Minibinder design against Aureimonas adenylate kinase

The target is adenylate kinase from an unclassified Aureimonas, and the sequence used may be one domain of the protein.

Target sequence: MLLVTGTSGVGKTFTIEAAIRFNISLLRLSGSGILRSLDRPVAGLSDVEADENQTAILEFLGRIPDAEAPNILFDGHAVLETENGLWPIPLSIVDQMRIDGVALVADSVSAVALRRKAKGRSSTFADVTGLQKMEELRSRRIAQHLSVPYACVQSGDAPAMVRFLEAVRRPRGEDSR

Starting binder, 70 residues: MPNLSPAQLFIIQLILVRRVAEEGRARGMSRDELYEVITEIKEAFANKDLSQEQLAERLKEIIEKFRAFR

Structure prediction before any mutation:
Amino acid sequence: MLLVTGTSGVGKTFTIEAAIRFNISLLRLSGSGILRSLDRPVAGLSDVEADENQTAILEFLGRIPDAEAPNILFDGHAVLETENGLWPIPLSIVDQMRIDGVALVADSVSAVALRRKAKGRSSTFADVTGLQKMEELRSRRIAQHLSVPYACVQSGDAPAMVRFLEAVRRPRGEDSR
Amino acid sequence: MPNLSPAQLFIIQLILVRRVAEEGRARGMSRDELYEVITEIKEAFANKDLSQEQLAERLKEIIEKFRAFR
């Protein structure tokens, strides 16, 4: 599946849905969506609840057939914003997710700050700059760790997302014999 | 009466969407026509107010409309 990352307010969901309009066989999946389908809490978690939720997400993903996994755009984050600060997703979790590529969605600091304010989050331009830098660095680290393709896609650029997804889904041809 | 797990429902959705898209393209349906059908399928699976029996009824209705395209 393709891991799609981006700071909250970047337009990640909008960009994913626009890409799906170009390739209608794709489905969006998210950690919070999985948890809600399992009637699990998504906020205000103890350490035990967070660990149980992480296991539940990985078990859910593990049931998806290999033939169908390429049709999933995983709407995620490389760094979670928690009550206790920024939490980079552990690489050991990423190893279990069957990620074939990483696409970072990016936008201007002002656009992200405006969308975060519309959601009731007061974020300075400096806060948003820092959040986007952390998300980019971790997204690159994930792609490097997995040895998979990486792209940065401008928010709303569905053609760029679709081109990247097509490139990830095609064999490179290195094993053509 | 067995109830499918959330993972089983998601997998069925993936397979159904893929098969409808493949069949629709083979029948010469436009991208927009396919998008409308597949959106109805996705909305049916996302509707928390449907029992699994009601979901099956809704999917039958959508598939009948899909098969009416030529």
């Amino acid at each position: 599946m393709l891991l799609v990352t981006g700071t909250s307010g970047v337009g990640k969901t909008f960009t994913i849905e626009a890409a799906i309009r170009f390739n209608i066989s794709l489905l969006r999946l998210s950690g919070s969506g999985i948890l809600r389908s399992l009637d699990r809490p998504v906020a205000g978690l103890s350490d035990v609840e967070a660990d149980e939720n992480q296991t539940a997400i990985l078990e859910f993903l593990g049931r998806i057939p290999d033939a169908e996994a390429p049709n999933i755009l995983f709407d995620g984050h490389a760094v979670l914003e928690t009550e206790n600060g920024l939490w980079p997703i552990p690489l050991s979790i990423v190893d279990q997710m069957r990620i074939d590529g990483v696409a970072l969605v990016a936008d201007s600091v002002s656009a992200v700050a405006l969308r975060r304010k519309a959601k009731g989050r007061s974020s300075t331009f400096a806060d948003v700059t820092g959040l986007q830098k952390m998300e980019e660095l971790r997204s690159r680290r994930i792609a490097q760790h997995l040895s998979v393709p990486y792209a940065c896609v401008q928010s709303g650029d569905a053609p760029a997302m679709v081109r990247f997804l097509e490139a990830v889904r095609r064999p490179r041809g290195e094993d053509s014999r | 009466m067995p109830n499918l797990s959330p993972a089983q429902l998601f997998i069925i959705q993936l397979i159904l969407v893929r098969r409808v898209a493949e069949e629709g393209r083979a029948r010469g349906m436009s991208r927009d026509e396919l998008y409308e059908v597949i959106t109805e399928i996705k909305e049916a699976f996302a509707n928390k107010d449907l029992s699994q029996e009601q979901l099956a009824e809704r999917l039958k209705e959508i598939i009948e409309k899909f098969r009416a395209f030529r």

The site on the target centres on a hydrophobic patch formed by Leu27, Leu29, Phe60, Ile64 and Ile72. To one side runs the stretch from Arg63 to Asn71, including Pro65 and the acidic Glu68. To the other lie Arg21, Phe22 and a loop carrying Ile24 and Ser25. The starting binder lays its first helix across the patch and Glu68, while its second helix mainly meets the target's Ile24 region.

All structures and binding outcomes here come from computation, not experiment. Each candidate carries mutations to the template, meaning the best binder so far, and is compared with it.

1. Phe10 to Gln, in the binder's first helix, is predicted to diminish binding. In the starting design the phenyl ring sits among the target's Leu27, Leu29, Phe60, Ile64 and Ile72. With Gln, the complex cannot be modelled reliably, so its contacts are unknown. A polar amide is probably a poor match for such oily surroundings, and Phe10 stays.

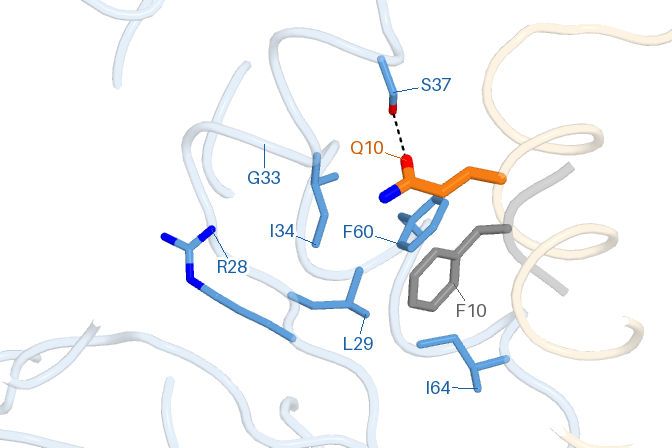
Binder Phe10 to Gln near target Leu29, Phe60 and Ile64, with the old side chain in gray, the new one in orange and target residues in blue. Each close-up shows one of several predicted models, with close polar atoms joined by dashes; only those that persist from model to model count as bonds in the text.

2. Arg31 to Lys, in the second helix, leaves predicted binding about the same. Arg31 only grazes the target's Arg21 and Phe22, and Lys makes no consistent contact. Exchanging one flexible, positive side chain for another seems to matter little when neither is well engaged. The template is unchanged.

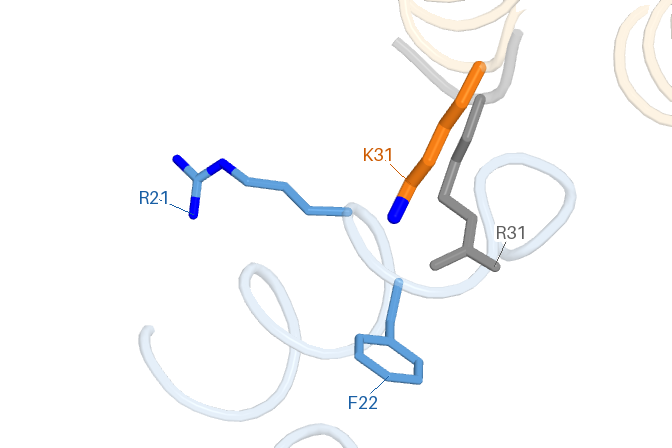
Binder Arg31 to Lys beside target Arg21 and Phe22.

3. With Arg18 to Trp, in the first helix, the candidate underperforms in silico by a wide margin. Arg18 forms a salt bridge with the target's Glu68, whereas the Trp variant yields no trustworthy binding geometry. The charge is gone, but the problem may well be fitting a large, rigid indole into this space. Arg18 is retained.

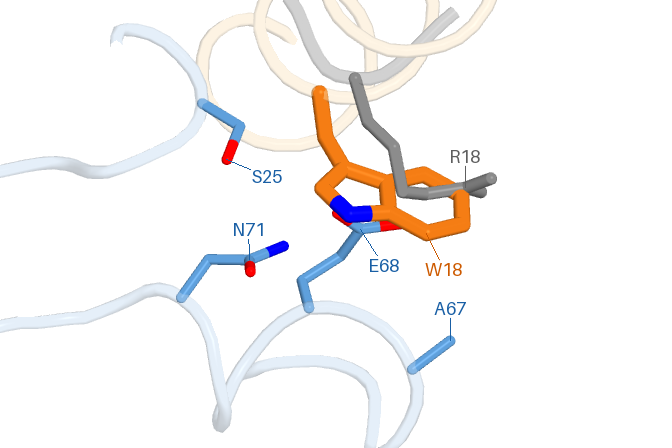
Binder Arg18 to Trp with target Ser25, Ala67, Glu68 and Asn71.

4. Arg31 to His improves the modelled interface. Where Arg only brushed the target, His hydrogen-bonds to the backbone of the target's Arg21 and rests against its Phe22. The compact imidazole apparently offers a polar group and a flat surface at a distance that suits this edge better than Arg or Lys does. This candidate becomes the template.

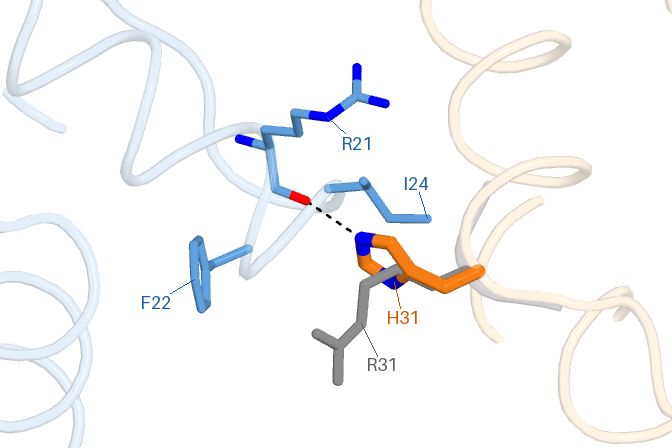
Binder Arg31 to His next to target Arg21, Phe22 and Ile24.

5. Ile11 to Gln, in the first helix, underperforms the template in silico. Ile11 lies against the target's Ile64 and Pro65. Gln keeps the Pro65 contact and gains a hydrogen bond to the backbone of the target's Arg63, but no longer meets Ile64. The new bond evidently does not compensate, perhaps because a longer, unbranched side chain fits less neatly here. The mutation is dropped.

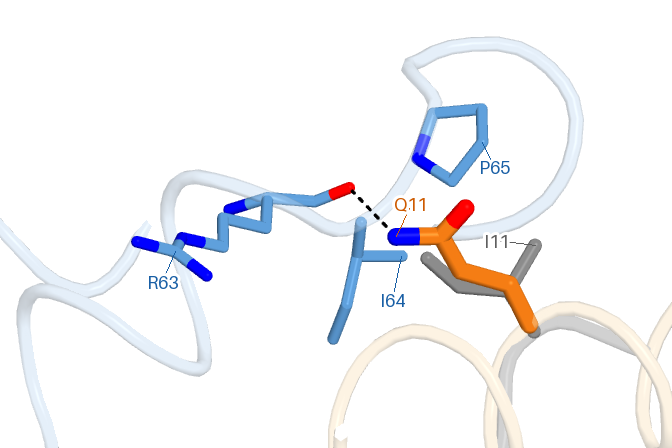
Binder Ile11 to Gln alongside target Arg63, Ile64 and Pro65.

6. Ile15 to Arg in the first helix and Leu34 to Arg in the second are together predicted to boost binding. Arg15 lies against the target's Glu68, as Ile did, and adds a salt bridge to it. Arg34, like Leu, contacts the target's Ile24, presumably through its aliphatic stem. Elsewhere, the binder's His31 trades the target's Phe22 for Ile24, its Val17 leaves the target's Leu27, and its Lys42 loses a hydrogen bond to the backbone of the target's Leu26. The gain cannot be assigned to either mutation alone, and both enter the template.

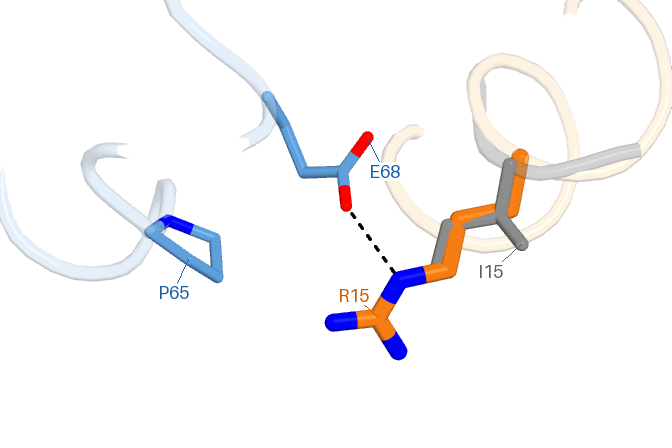
Binder Ile15 to Arg near target Pro65 and Glu68.

7. The modelled interface deteriorates with Arg15 to His. Arg both lies along the target's Glu68 and pairs with its charge, while His scarcely reaches it. New contacts from the binder's Leu14 to the target's Glu68, and from its Val17 to the target's Leu27, do not make up the difference. The ring may be the wrong shape to cover Glu68, so Arg15 remains.

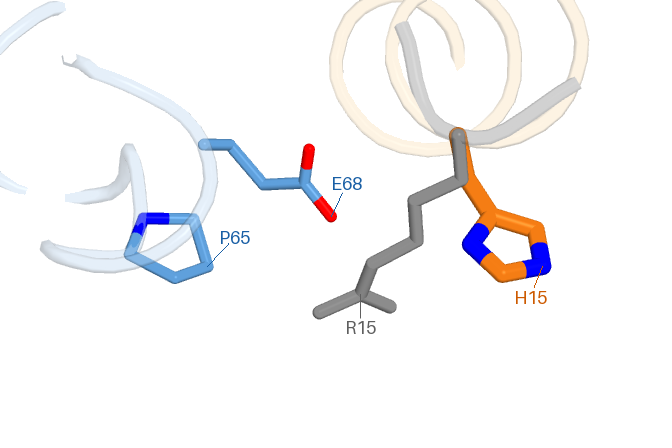
Binder Arg15 to His with target Pro65 and Glu68.

8. Tyr35 to Phe, in the second helix, performs on a par with the template in silico. Both rings lie against the target's Arg21 and Ile24, which suggests that the hydroxyl contributes little. The template keeps Tyr35.

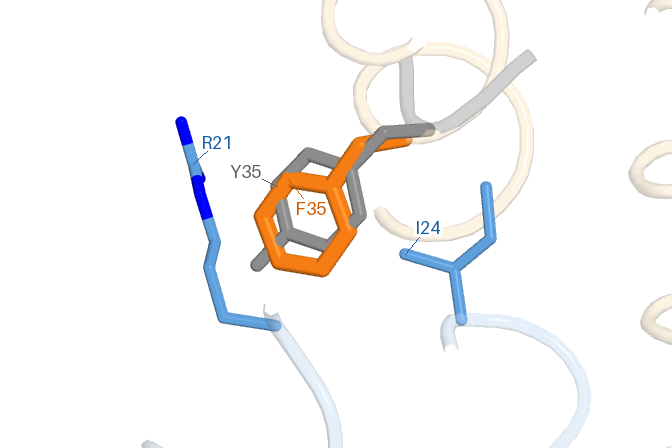
Binder Tyr35 to Phe beside target Arg21 and Ile24.

9. Ile11 to Thr outperforms the template in silico. In this template Ile11 contacts only the target's Pro65, and Thr does the same. The differences appear nearby, where the binder's Pro6 gains the target's Phe60 and its Leu14 gains the target's Glu68 and Asn71. Thr is β-branched like Ile but smaller, which may let the first helix settle closer. Thr11 is carried forward.

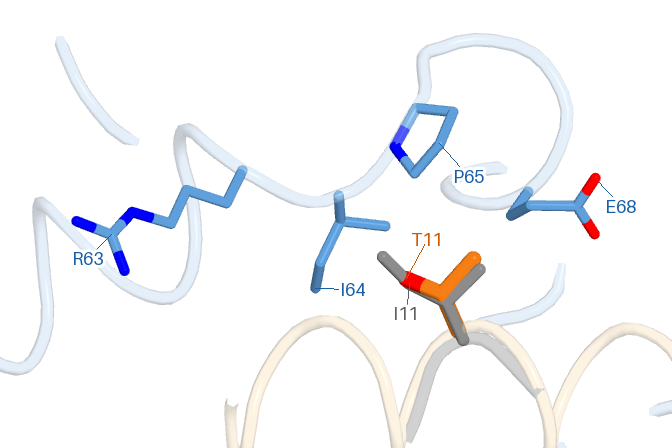
Binder Ile11 to Thr among target Arg63, Ile64, Pro65 and Glu68.

10. Predicted binding diminishes when the binder's Ala21, in the first helix, is mutated to Tyr. Both side chains meet the target's Ile24 and Ser25, so the ring finds no new partner. The binder's Val17 regains the target's Leu27, and its Lys42 hydrogen-bonds to the backbone of the target's Ile24 and Leu26. However, the binder's Pro6, Leu14 and His31 lose their links to the target's Phe60, Asn71 and Arg21 backbone, respectively. The added bulk seems to shift the binder, and Ala21 stays.

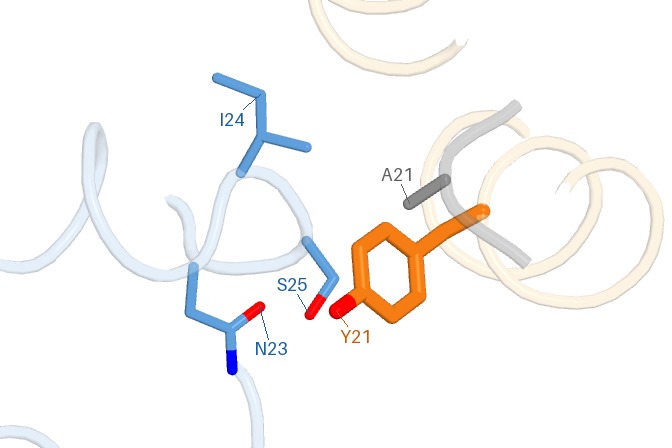
Binder Ala21 to Tyr near target Asn23, Ile24 and Ser25.

11. Thr11 to Gln makes the modelled interface deteriorate sharply. Gln keeps Thr's contact with the target's Pro65 and again bonds to the backbone of its Arg63, while the binder's Val17 picks up the target's Leu27. But the binder's Pro6 and Leu14 part from the target's Phe60 and Asn71, and its Arg15 no longer lies snugly against the target's Glu68. This supports the idea that a long side chain here props the helix away. Thr11 is retained.

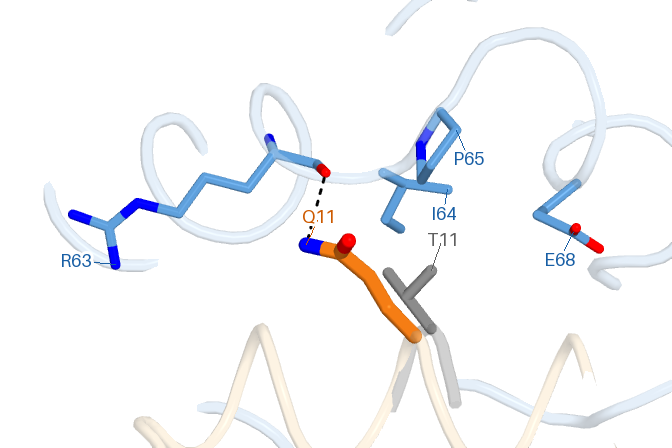
Binder Thr11 to Gln with target Arg63, Ile64, Pro65 and Glu68.

12. Arg18 to Val has little effect on predicted binding. The salt bridge to the target's Glu68 and a hydrogen bond to the backbone of its Ala67 both disappear. In exchange, Val touches the target's Asn71, and the binder's Thr11 reaches the target's Glu68. The charge thus looks dispensable in this template, perhaps because the binder's Arg15 also pairs with that glutamate, and bulk is a plausible reason for the earlier Trp result. Without a gain, Arg18 stays.

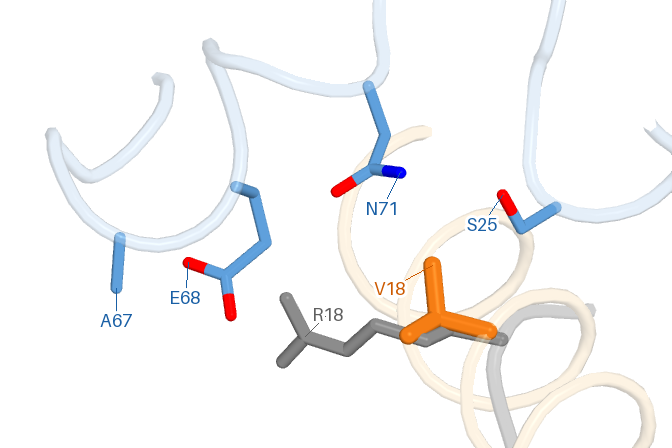
Binder Arg18 to Val beside target Ser25, Ala67, Glu68 and Asn71.

13. Gln13 to Arg in the first helix, combined with Lys42 to Leu in the second, is predicted to diminish binding greatly. Both positions contact the target's Leu27 before and after. Further off, the binder's Pro6 loses the target's Phe60 and its Leu14 loses the target's Asn71, hinting at a displaced first helix. The local contacts do not explain so large a drop or show which mutation is responsible. Neither is kept.

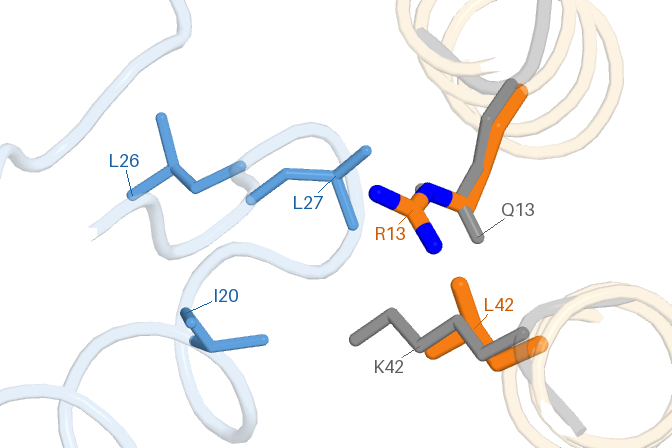
Binder Gln13 to Arg and Lys42 to Leu around target Ile20, Leu26 and Leu27.

14. Val17 to Ile, in the first helix, leaves the modelled interface about as good as before. Val contacts the target's Ser25, and the slightly longer Ile also reaches its Leu27. The extra carbon is accommodated without evident benefit, so the template keeps Val17.

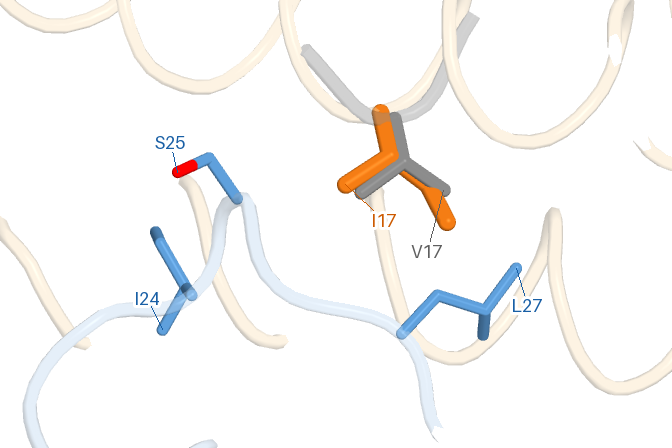
Binder Val17 to Ile next to target Ile24, Ser25 and Leu27.

15. Arg15 to Lys roughly matches the template in silico. Lys still lies against the target's Glu68 but does not form the salt bridge. Since His, which hardly meets that residue, fares worse, close side-chain contact may matter more than the ion pair. Arg15 remains.

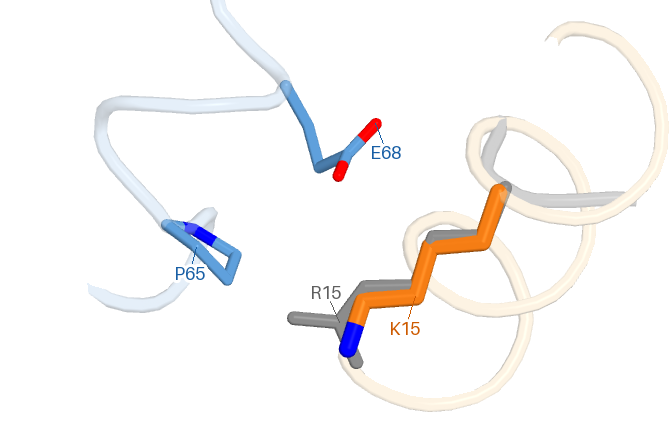
Binder Arg15 to Lys near target Pro65 and Glu68.

16. Asn3 to Glu together with Arg15 to Ile produces no clear change in predicted binding. Position 3, in the binder's N-terminal loop, makes no lasting target contact with either side chain. Ile15 covers the target's Glu68 without a salt bridge. Unless Glu3 masks a loss, Arg15 is not essential, which raises the possibility that the binder's Arg34 contributed to the gain in candidate 6. The template stands.

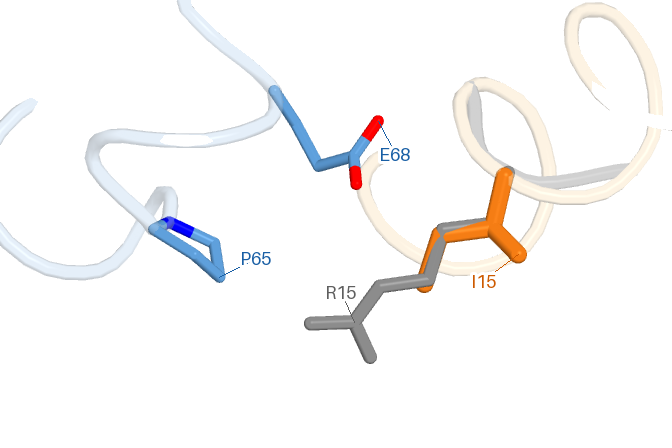
Binder Arg15 to Ile with target Pro65 and Glu68.

17. With Phe10 to Val, predicted binding holds about level. Val keeps the target's Leu29 and Phe60 but falls short of its Leu27, Ile64 and Ile72. Meanwhile, the binder's Asp32 forms a salt bridge with the target's Arg21, and its Lys42 bonds to the backbone of the target's Leu26, possibly offsetting the loss. Set beside the Gln result on the starting design, this suggests that being nonpolar matters more here than being aromatic. Phe10 is retained.

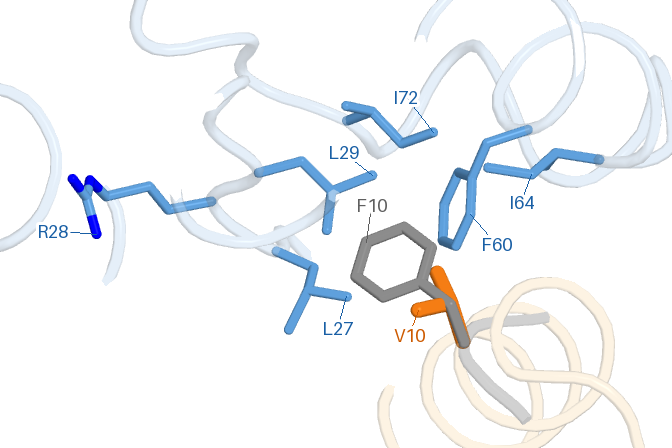
Binder Phe10 to Val among target Leu27, Leu29, Phe60, Ile64 and Ile72.

18. Ala7 to Ser, in the first helix, neither outperforms nor underperforms in silico to any clear degree. Both small side chains sit against the target's Phe60 and Arg63, and the hydroxyl adds no new interaction. The template keeps Ala7.

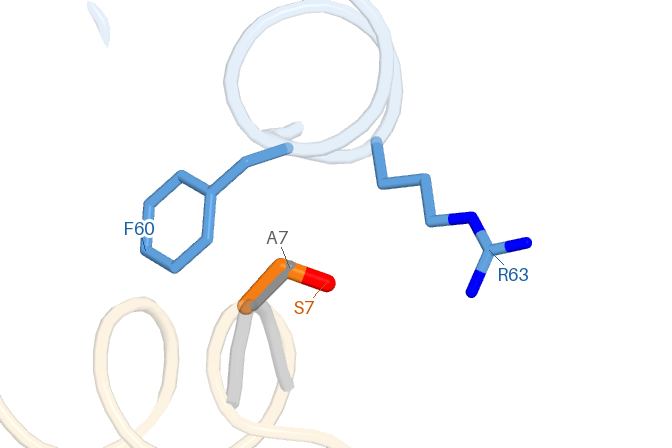
Binder Ala7 to Ser beside target Phe60 and Arg63.

The best design overall is candidate 9, which differs from the start by Ile11 to Thr, Ile15 to Arg, Arg31 to His and Leu34 to Arg. It far outperforms the starting binder in silico, and its interface is modelled with confidence.

Final binder: MPNLSPAQLFTIQLRLVRRVAEEGRARGMSHDERYEVITEIKEAFANKDLSQEQLAERLKEIIEKFRAFR

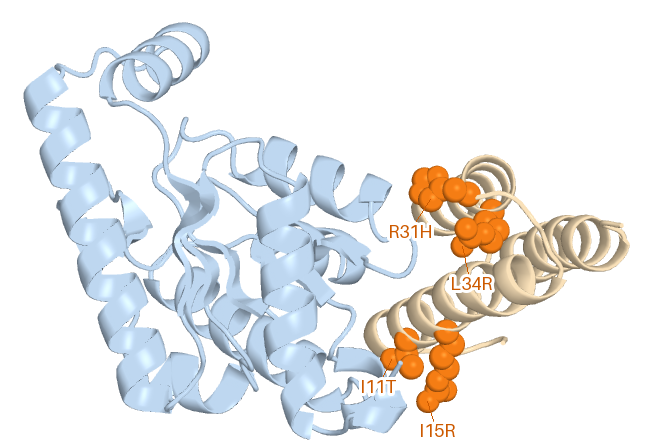
The whole final complex, with the target in pale blue, the binder in pale orange and the side chains that differ from the start as orange spheres.

The predictions favor a first helix seated closely on the target's hydrophobic patch. Binder position 10 wants a nonpolar side chain, with Phe reaching most widely and Val tolerated. The binder's Pro6 and Leu14, never mutated, flank it, and their contacts with the target's Phe60 and Asn71 vanish in several candidates with weaker predicted binding. Small side chains suit the positions nearby: Ala or Ser at 7, Thr at 11 against the target's Pro65, Val or Ile at 17, and Ala at 21 against the target's Ile24 loop.

Around the target's Glu68, the models favor fit more than any single salt bridge. Binder position 15 accepts Arg, Lys and apparently Ile, all of which lie against that glutamate, and position 18 accepts Arg or Val. On the second helix, they favor His31 bonding to the backbone of the target's Arg21, with the binder's Arg34, Ile38 and an aromatic ring at 35 gathered around the target's Ile24.

The changes that the predictions disfavor in the binder are Gln at 10 or 11, His at 15, bulky aromatics at 18 or 21, and the combination of Arg13 with Leu42 over the target's Leu27.